# Designing a minibinder for a Pseudomonas Cro/Cl family regulator

How does a small protein grip a surface where greasy side chains lie among charged ones? Nonpolar groups need covering, while charges that lose their water need partners. A site on a Cro/Cl family transcriptional regulator from Pseudomonas poses this problem.

Target sequence: MDGNLGTRLKEERKRLLLSQHDFGAAGGVAENAQGHYERGERLPKSDYLMAVRKIGADVLYVLTGEHESVSSASLSNAEAKIVGHYRELDSIDKSSVSRIASSLSKE

The starting binder, a helical protein of 69 residues: SERERMLRELRRLAERRGISGRKFRRLLRKAEREAAARAAAGEEGEDDDDDALFNALARLVEEERRRLQ

Folding the sequences together gives this model.
């Protein structure tokens, strides 16, 4: 287990905007058990993972560190190149690119 | 910052669920008091301050959503 399954689990919970209490409940566990998973003190079982997957957690990312990343799996070579360039931009330039793409795509 | 992004996202979530801006600010103050109380009680090794605030606020927003159903 690498860059910490618990850390990635916390990331997914926060992405879904859920407290440890509510996310844990969706997975069938108490808040303290959820905390233990996120700190890497206890590994979640498959039934827990299946339950949180149903509410939108990216379980592949949690387990492997790689998103299912539908964007990566479904992107053409040209699209992947654009994404790569975008990731290297600072926040100001990212905003500019997003505005341009939005404006152009409305046509 | 991480904290500002978190608050923006939770505010947008609250708006989508019909929670007024005034009510959201009240929930935020309550969450801040809960996070501060947890820190004052010396609960070490749990999470940093931003995690405690996130947990409290996200829970309070979900509770308020349920009340509006």
């Amino acid at each position: 287990m690498d860059g910490n399954l618990g850390t990635r689990l916390k990331e997914e919970r926060k992405r879904l905007l859920l407290s440890q209490h509510d996310f844990g409940a969706a997975g069938g566990v108490a808040e303290n058990a959820q905390g233990h998973y996120e700190r890497g003190e206890r590994l979640p079982k498959s039934d827990y993972l299946m339950a949180v997957r149903k509410i939108g957690a990216d379980v592949l990312y949690v387990l492997t560190g790689e998103h299912e990343s539908v964007s990566s799996a479904s992107l053409s070579n040209a699209e992947a190149k654009i994404v790569g360039h975008y990731r290297e931009l600072d926040s100001i330039d990212k905003s500019s690119v997003s505005r341009i793409a939005s404006s152009l795509s409305k046509e | 910052s991480e904290r500002e992004r978190m608050l923006r996202e939770l505010r947008r979530l609250a708006e989508r669920r019909g929670i007024s801006g005034r009510k959201f600010r009240r929930l935020l103050r309550k969450a801040e008091r809960e996070a501060a109380a947890r820190a004052a009680a010396g609960e070490e090794g749990e999470d940093d301050d931003d995690d405690a605030l996130f947990n409290a606020l996200a829970r309070l927003v979900e509770e308020e959503r349920r009340r509006l159903q």

All structures and binding effects here are model predictions, not experimental measurements.

On the target, a loop carrying Leu17, Leu18 and Ser19 separates basic Lys10, Arg13 and Lys14 from Gln20, His21 and the acids Asp22 and Glu31. The binder's first helix rests on the target's Leu17, and its third runs across the site. Each design makes several substitutions in the incumbent, the best binder so far.

## Design 1: L10F, E34R, E46D

With L10F, E34R and E46D, predicted affinity rises sharply. In helix 1, Phe10 lies against target Leu17 as Leu10 did, and its larger ring may cover it better. Position 34, in helix 2, makes no lasting contact either way, and loop residue 46 loses a faint touch on target Arg39. Phe10 is the plausible contributor, though it is not isolated. This design becomes the incumbent.

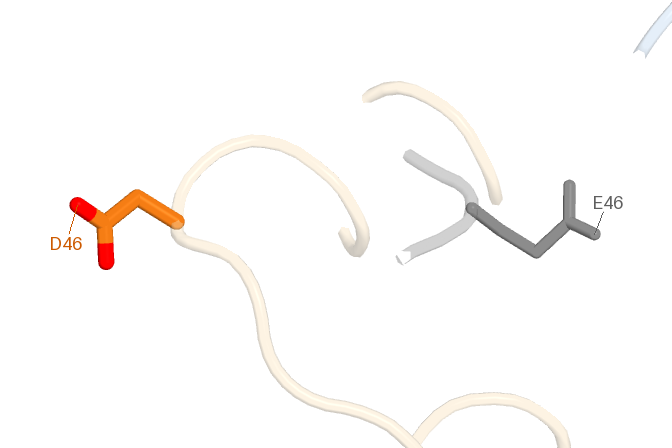
E46D, with no target residue near enough to draw; close-ups show old side chains in gray, new ones in orange and target residues in blue. The close-ups each come from a single predicted structure, whose polar contacts are dashed; the description keeps to bonds found in a majority of the models.

## Design 2: F10L, R59M, R66L

F10L, R59M and R66L are predicted to weaken binding greatly, and no reliable pose emerges. In the incumbent's third helix, Arg59 lies against target His21 and pairs with Glu31, while Arg66 pairs with target Asp22. Neutral replacements cannot form those salt bridges, which may compound the loss of the ring at 10.

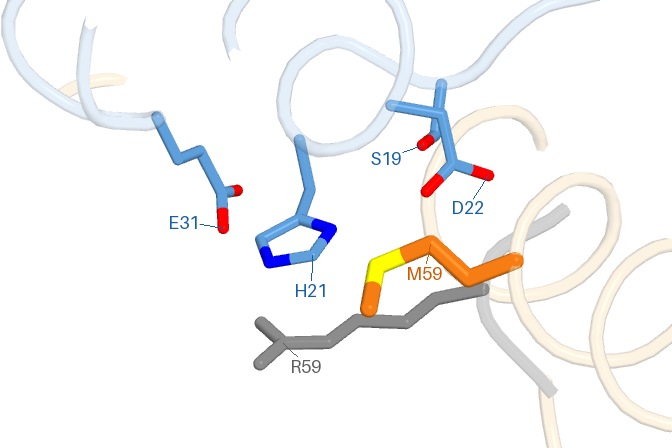
R59M near target Ser19, His21, Asp22 and Glu31.

## Design 3: F10I, A52D, N55E

The combination of F10I, A52D and N55E ranks far lower, with no dependable complex. Asn55 hydrogen-bonds to the target's Arg13 and Gln20, and glutamate may be too long for that spot. Ile10 also reshapes the contact with target Leu17, while Asp52 adds charge at a position that had no stable partner.

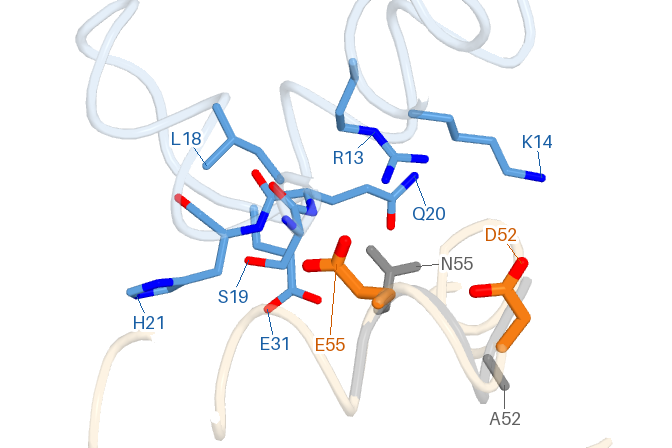
N55E and A52D, laid onto the earlier pose, near target Arg13, Gln20 and Glu31.

## Design 4: F54H, N55D, A58G

F54H, N55D and A58G, all in helix 3, are expected to help. His54 keeps phenylalanine's packing against target Lys14 and Leu17 and adds a hydrogen bond to the Lys14 backbone. Asp55 turns the hydrogen bond with target Arg13 into a salt bridge and still bonds to the Gln20 backbone, although it sits near the like-charged Glu31.

Ala58 lay against target Leu18 and Ser19, whereas Gly58 only grazes the site. The new polar contacts may outweigh that loss. This design takes over as incumbent.

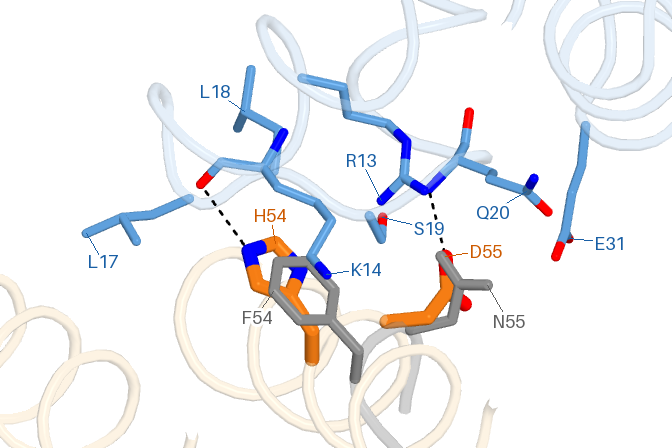
N55D and F54H with target Arg13, Lys14, Leu17, Gln20 and Glu31.

## Design 5: D47E, E62H, R65H

Predicted affinity holds about level with D47E, E62H and R65H. His62 rests on target Asp22 as Glu62 did, and positions 47 and 65 have no persistent contacts before or after. Removing an acid from beside another acid brings no evident gain here, and the incumbent stays.

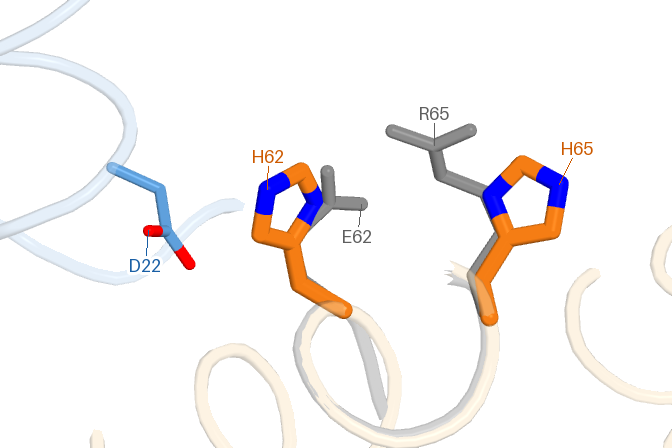
E62H and R65H, with target Asp22.

## Design 6: F10H, D51E, D55K

F10H, D51E and D55K are expected to hurt badly, and the pose becomes uncertain. Lys55 would put a positive charge where aspartate paired with target Arg13. Glu51 keeps its charge but may overreach the salt bridges that Asp51 makes with target Lys10 and Lys14. His10 offers target Leu17 a more polar neighbor.

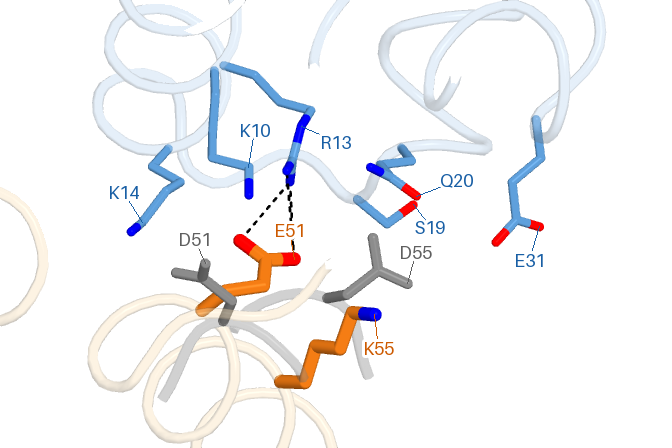
D51E and D55K near target Lys10, Arg13, Lys14 and Gln20.

## Design 7: F10W, R12Y, L13A, D55T

With F10W, R12Y, L13A and D55T, the binder ranks much lower and has no trustworthy placement. The cover over target Leu17 grows at 10 and shrinks at 13, which could spoil the fit. Thr55 cannot form a salt bridge with target Arg13. Arg12 had no lasting contact to lose.

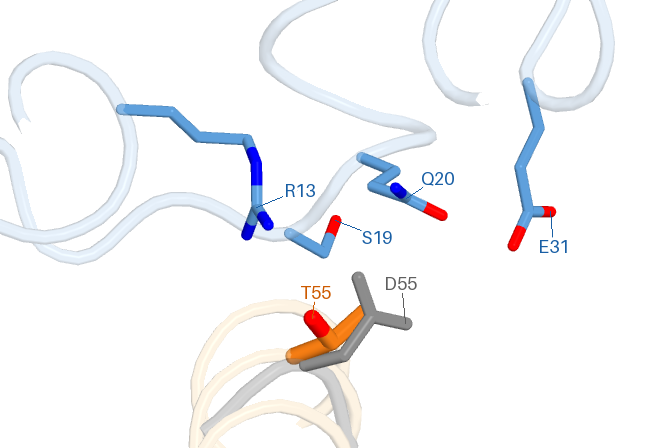
D55T, laid onto the earlier pose, near target Arg13, Ser19, Gln20 and Glu31.

## Design 8: F10L, H54F, G58A

F10L, H54F and G58A, all returns to starting residues, are predicted to weaken binding. Leu10 still meets target Leu17, and Ala58 regains target Leu18 and Ser19. Phe54 packs as histidine did but cannot hydrogen-bond to the target's Lys14 backbone. That missing bond or the smaller residue at 10 may explain the decline. The pose survives, so Leu10 need not by itself undo the complex.

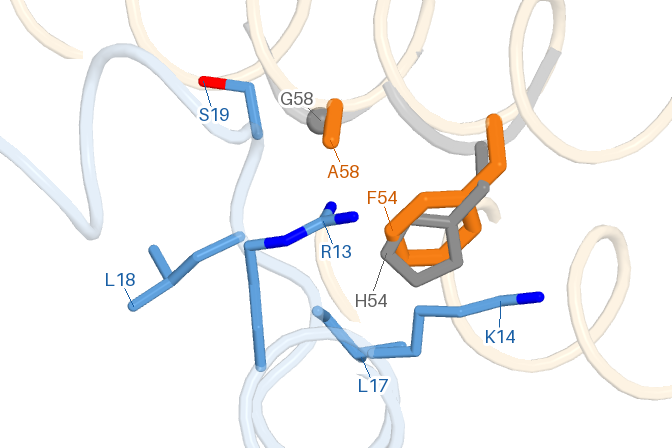
H54F and G58A with target Lys14, Leu17, Leu18 and Ser19.

## Design 9: F10V, R12E, R59K

Predicted affinity falls steeply with F10V, R12E and R59K, leaving the binding geometry unresolved. Valine may be too short to cover target Leu17. Lys59 stays positive but lacks arginine's flat guanidinium group, which probably suits target His21 and Glu31. Glu12 reverses a charge outside the contact surface.

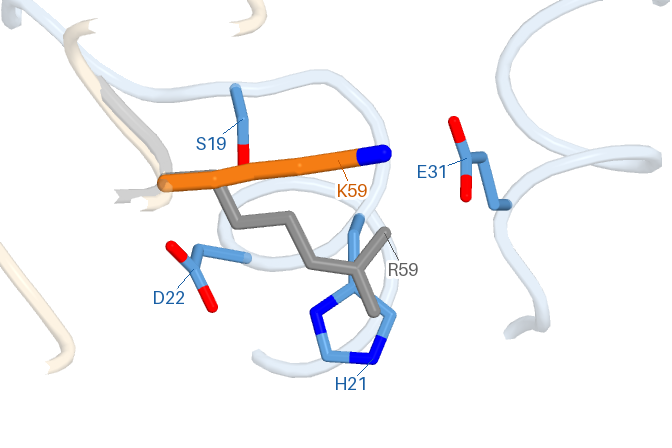
R59K, laid onto the earlier pose, near target His21, Asp22 and Glu31.

## Design 10: F10R, R12I, R66K

F10R, R12I and R66K rank far below the incumbent and yield no credible pose. Arg10 would bring charge against the target's nonpolar Leu17, and the shorter Lys66 may reach target Asp22 less well. Ile12 replaces a residue with no steady partner.

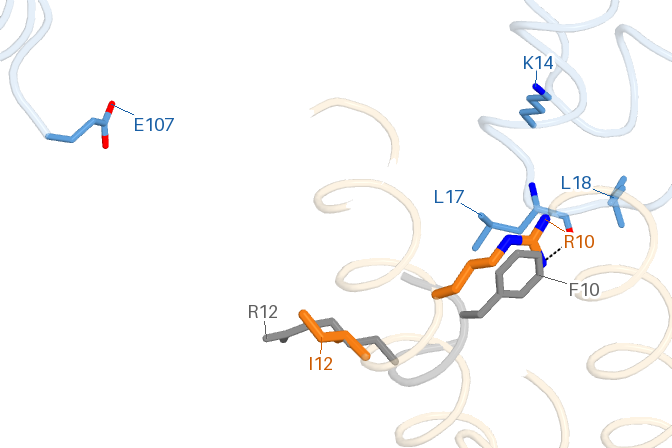
F10R and R12I near target Lys14, Leu17 and Leu18.

## Design 11: E9R, L13F, D51F, E62D

A large loss of binding is predicted for E9R, L13F, D51F and E62D, with no reliable docking. Phe51 removes the acid that paired with target Lys10 and Lys14, a likely cost. Arg9 and Phe13 alter side chains that lay on target Leu17, and Asp62 shortens the one touching target Asp22.

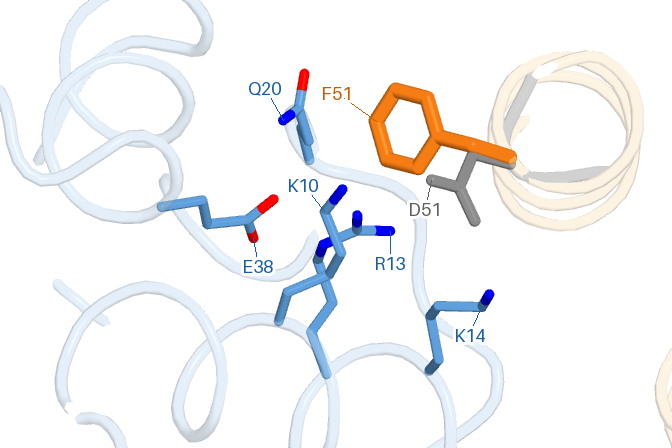
D51F, laid onto the earlier pose, near target Lys10, Arg13 and Lys14.

## Design 12: E9Q, F10E, R12L, R59Y

E9Q, F10E, R12L and R59Y are expected to hurt severely, and no convincing complex forms. Burying Glu10 against target Leu17 would be costly, and Tyr59 has no charge to offer target Glu31. Gln9, similar in shape to glutamate, and the outlying Leu12 seem milder changes.

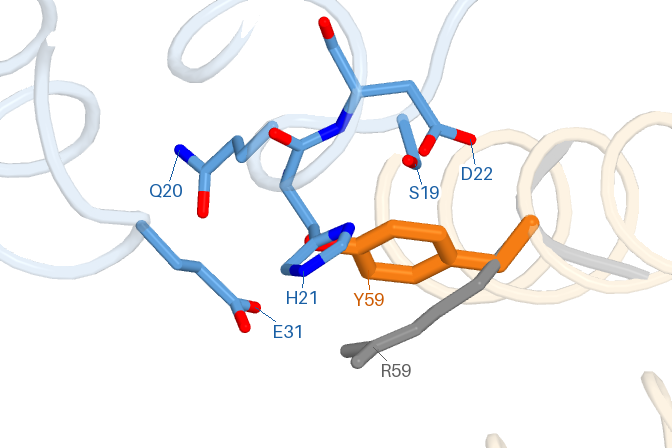
R59Y, laid onto the earlier pose, near target His21, Asp22 and Glu31.

## Design 13: F10Y, R12Q, R16L, R59K

With F10Y, R12Q, R16L and R59K, predicted affinity drops a long way and the pose is in doubt. Neither Arg12 nor Arg16 held the target, so suspicion falls on the seemingly conservative substitutions. Tyr10 adds a hydroxyl near target Leu17, and Lys59 again replaces the arginine serving target His21 and Glu31.

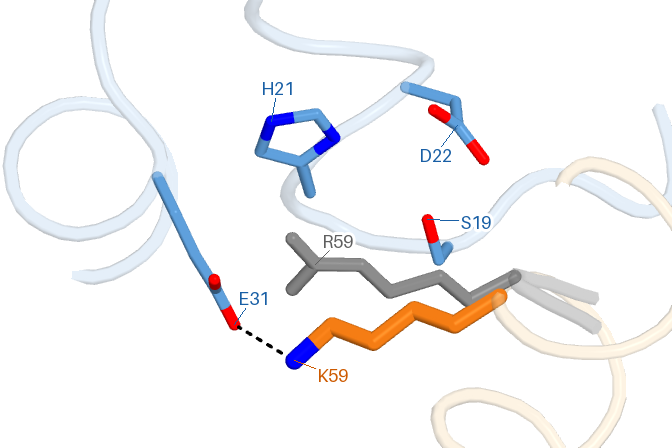
R59K near target Ser19, His21, Asp22 and Glu31.

## Design 14: R17F, A52L, E62H, R65H

R17F, A52L, E62H and R65H are predicted to strengthen binding. Where Glu62 touched target Asp22, His62 now hydrogen-bonds to the backbone of target Leu17 and lies against Leu18. The binder's positions 17, 52 and 65 make no lasting contacts before or after.

Both histidines appeared in design 5 without benefit, so context matters. Phe17 or Leu52 might adjust the binder's own packing, or Glu47 may have masked a gain earlier; the contacts do not settle it. This design becomes the incumbent.

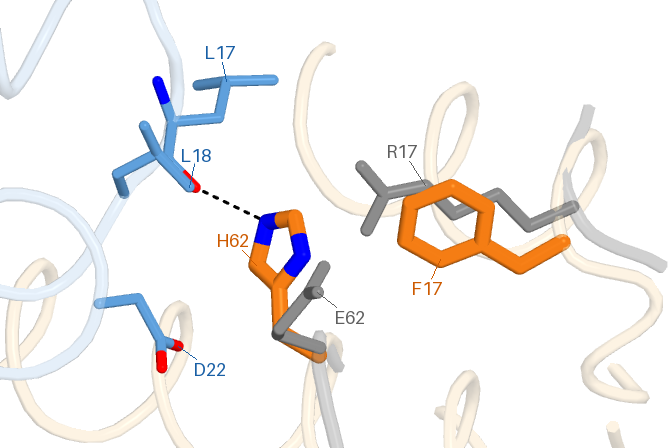
E62H and R17F, with target Leu17, Leu18 and Asp22.

## Design 15: E2R, F10L, D55E, R66A

E2R, F10L, D55E and R66A rank far lower, without a dependable pose. Glu55 keeps the charge, but its extra length may disturb the fit at target Arg13 and Gln20. Ala66 gives up the salt bridge to target Asp22, and Leu10 offers target Leu17 less surface. Arg2 replaces an acid that merely brushed target Lys14.

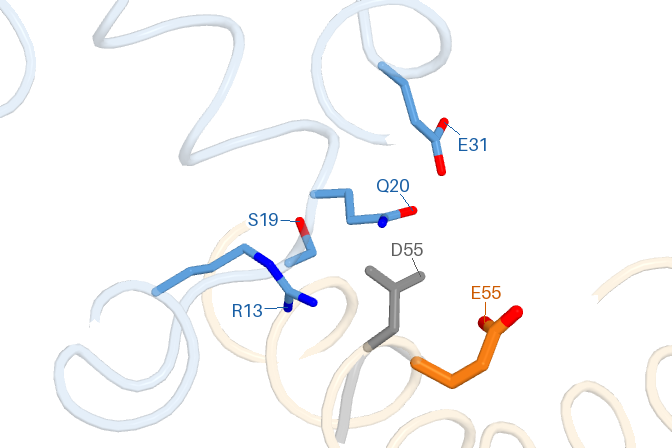
D55E, laid onto the earlier pose, near target Arg13, Ser19, Gln20 and Glu31.

## Design 16: E9W, H54Y, R59Q

E9W, H54Y and R59Q are predicted to weaken binding substantially, leaving the placement uncertain. Trp9 may crowd target Leu17, Tyr54 is unlikely to reproduce histidine's bond to the target's Lys14 backbone, and Gln59 cannot form a salt bridge with target Glu31.

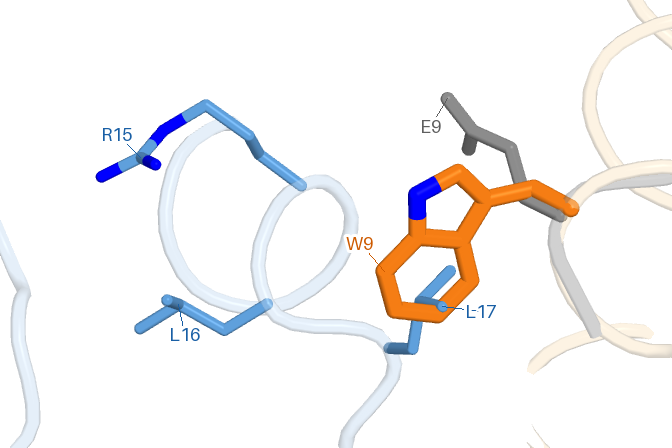
E9W, laid onto the earlier pose, near target Arg15, Leu16 and Leu17.

## What this target wants from a binder

Design 14 is the best overall, ranking far above the start with a confidently predicted interface. It carries the substitutions of designs 1, 4 and 14.

Final sequence: SERERMLREFRRLAERFGISGRKFRRLLRKAERRAAARAAAGEEGDDDDDDLLHDALGRLVHEEHRRLQ

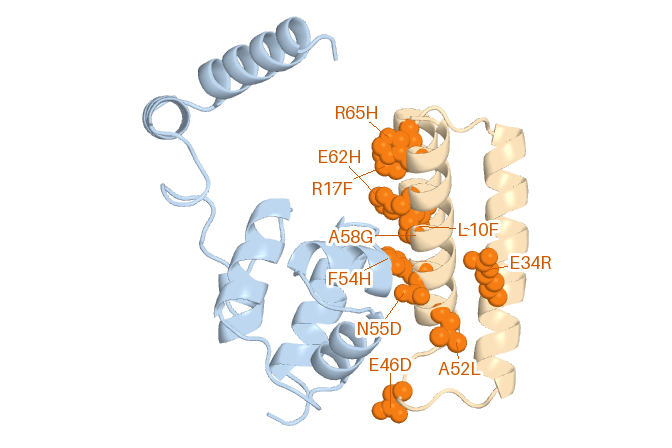
The final complex, with the target pale blue, the binder pale orange and side chains that differ from the start as orange spheres.

The predictions favor a nonpolar cover for target Leu17, built from Phe10, Leu13 and the aliphatic part of Glu9. Histidines at 54 and 62 combine packing with hydrogen bonds to the target's backbone, although His62 does so only in some contexts.

Around that center, they favor complementary charges. Binder Asp51 pairs with target Lys10 and Lys14, Asp55 with target Arg13, and Asp47, less consistently, with target Lys10. Binder Arg59 meets target His21 and Glu31, and Arg66 meets target Asp22.

Since substitutions came in groups, the cautions are inferences. The predictions argue against replacing Phe10, lengthening or removing the acids at 51 and 55, and exchanging the arginines at 59 and 66, even for lysine.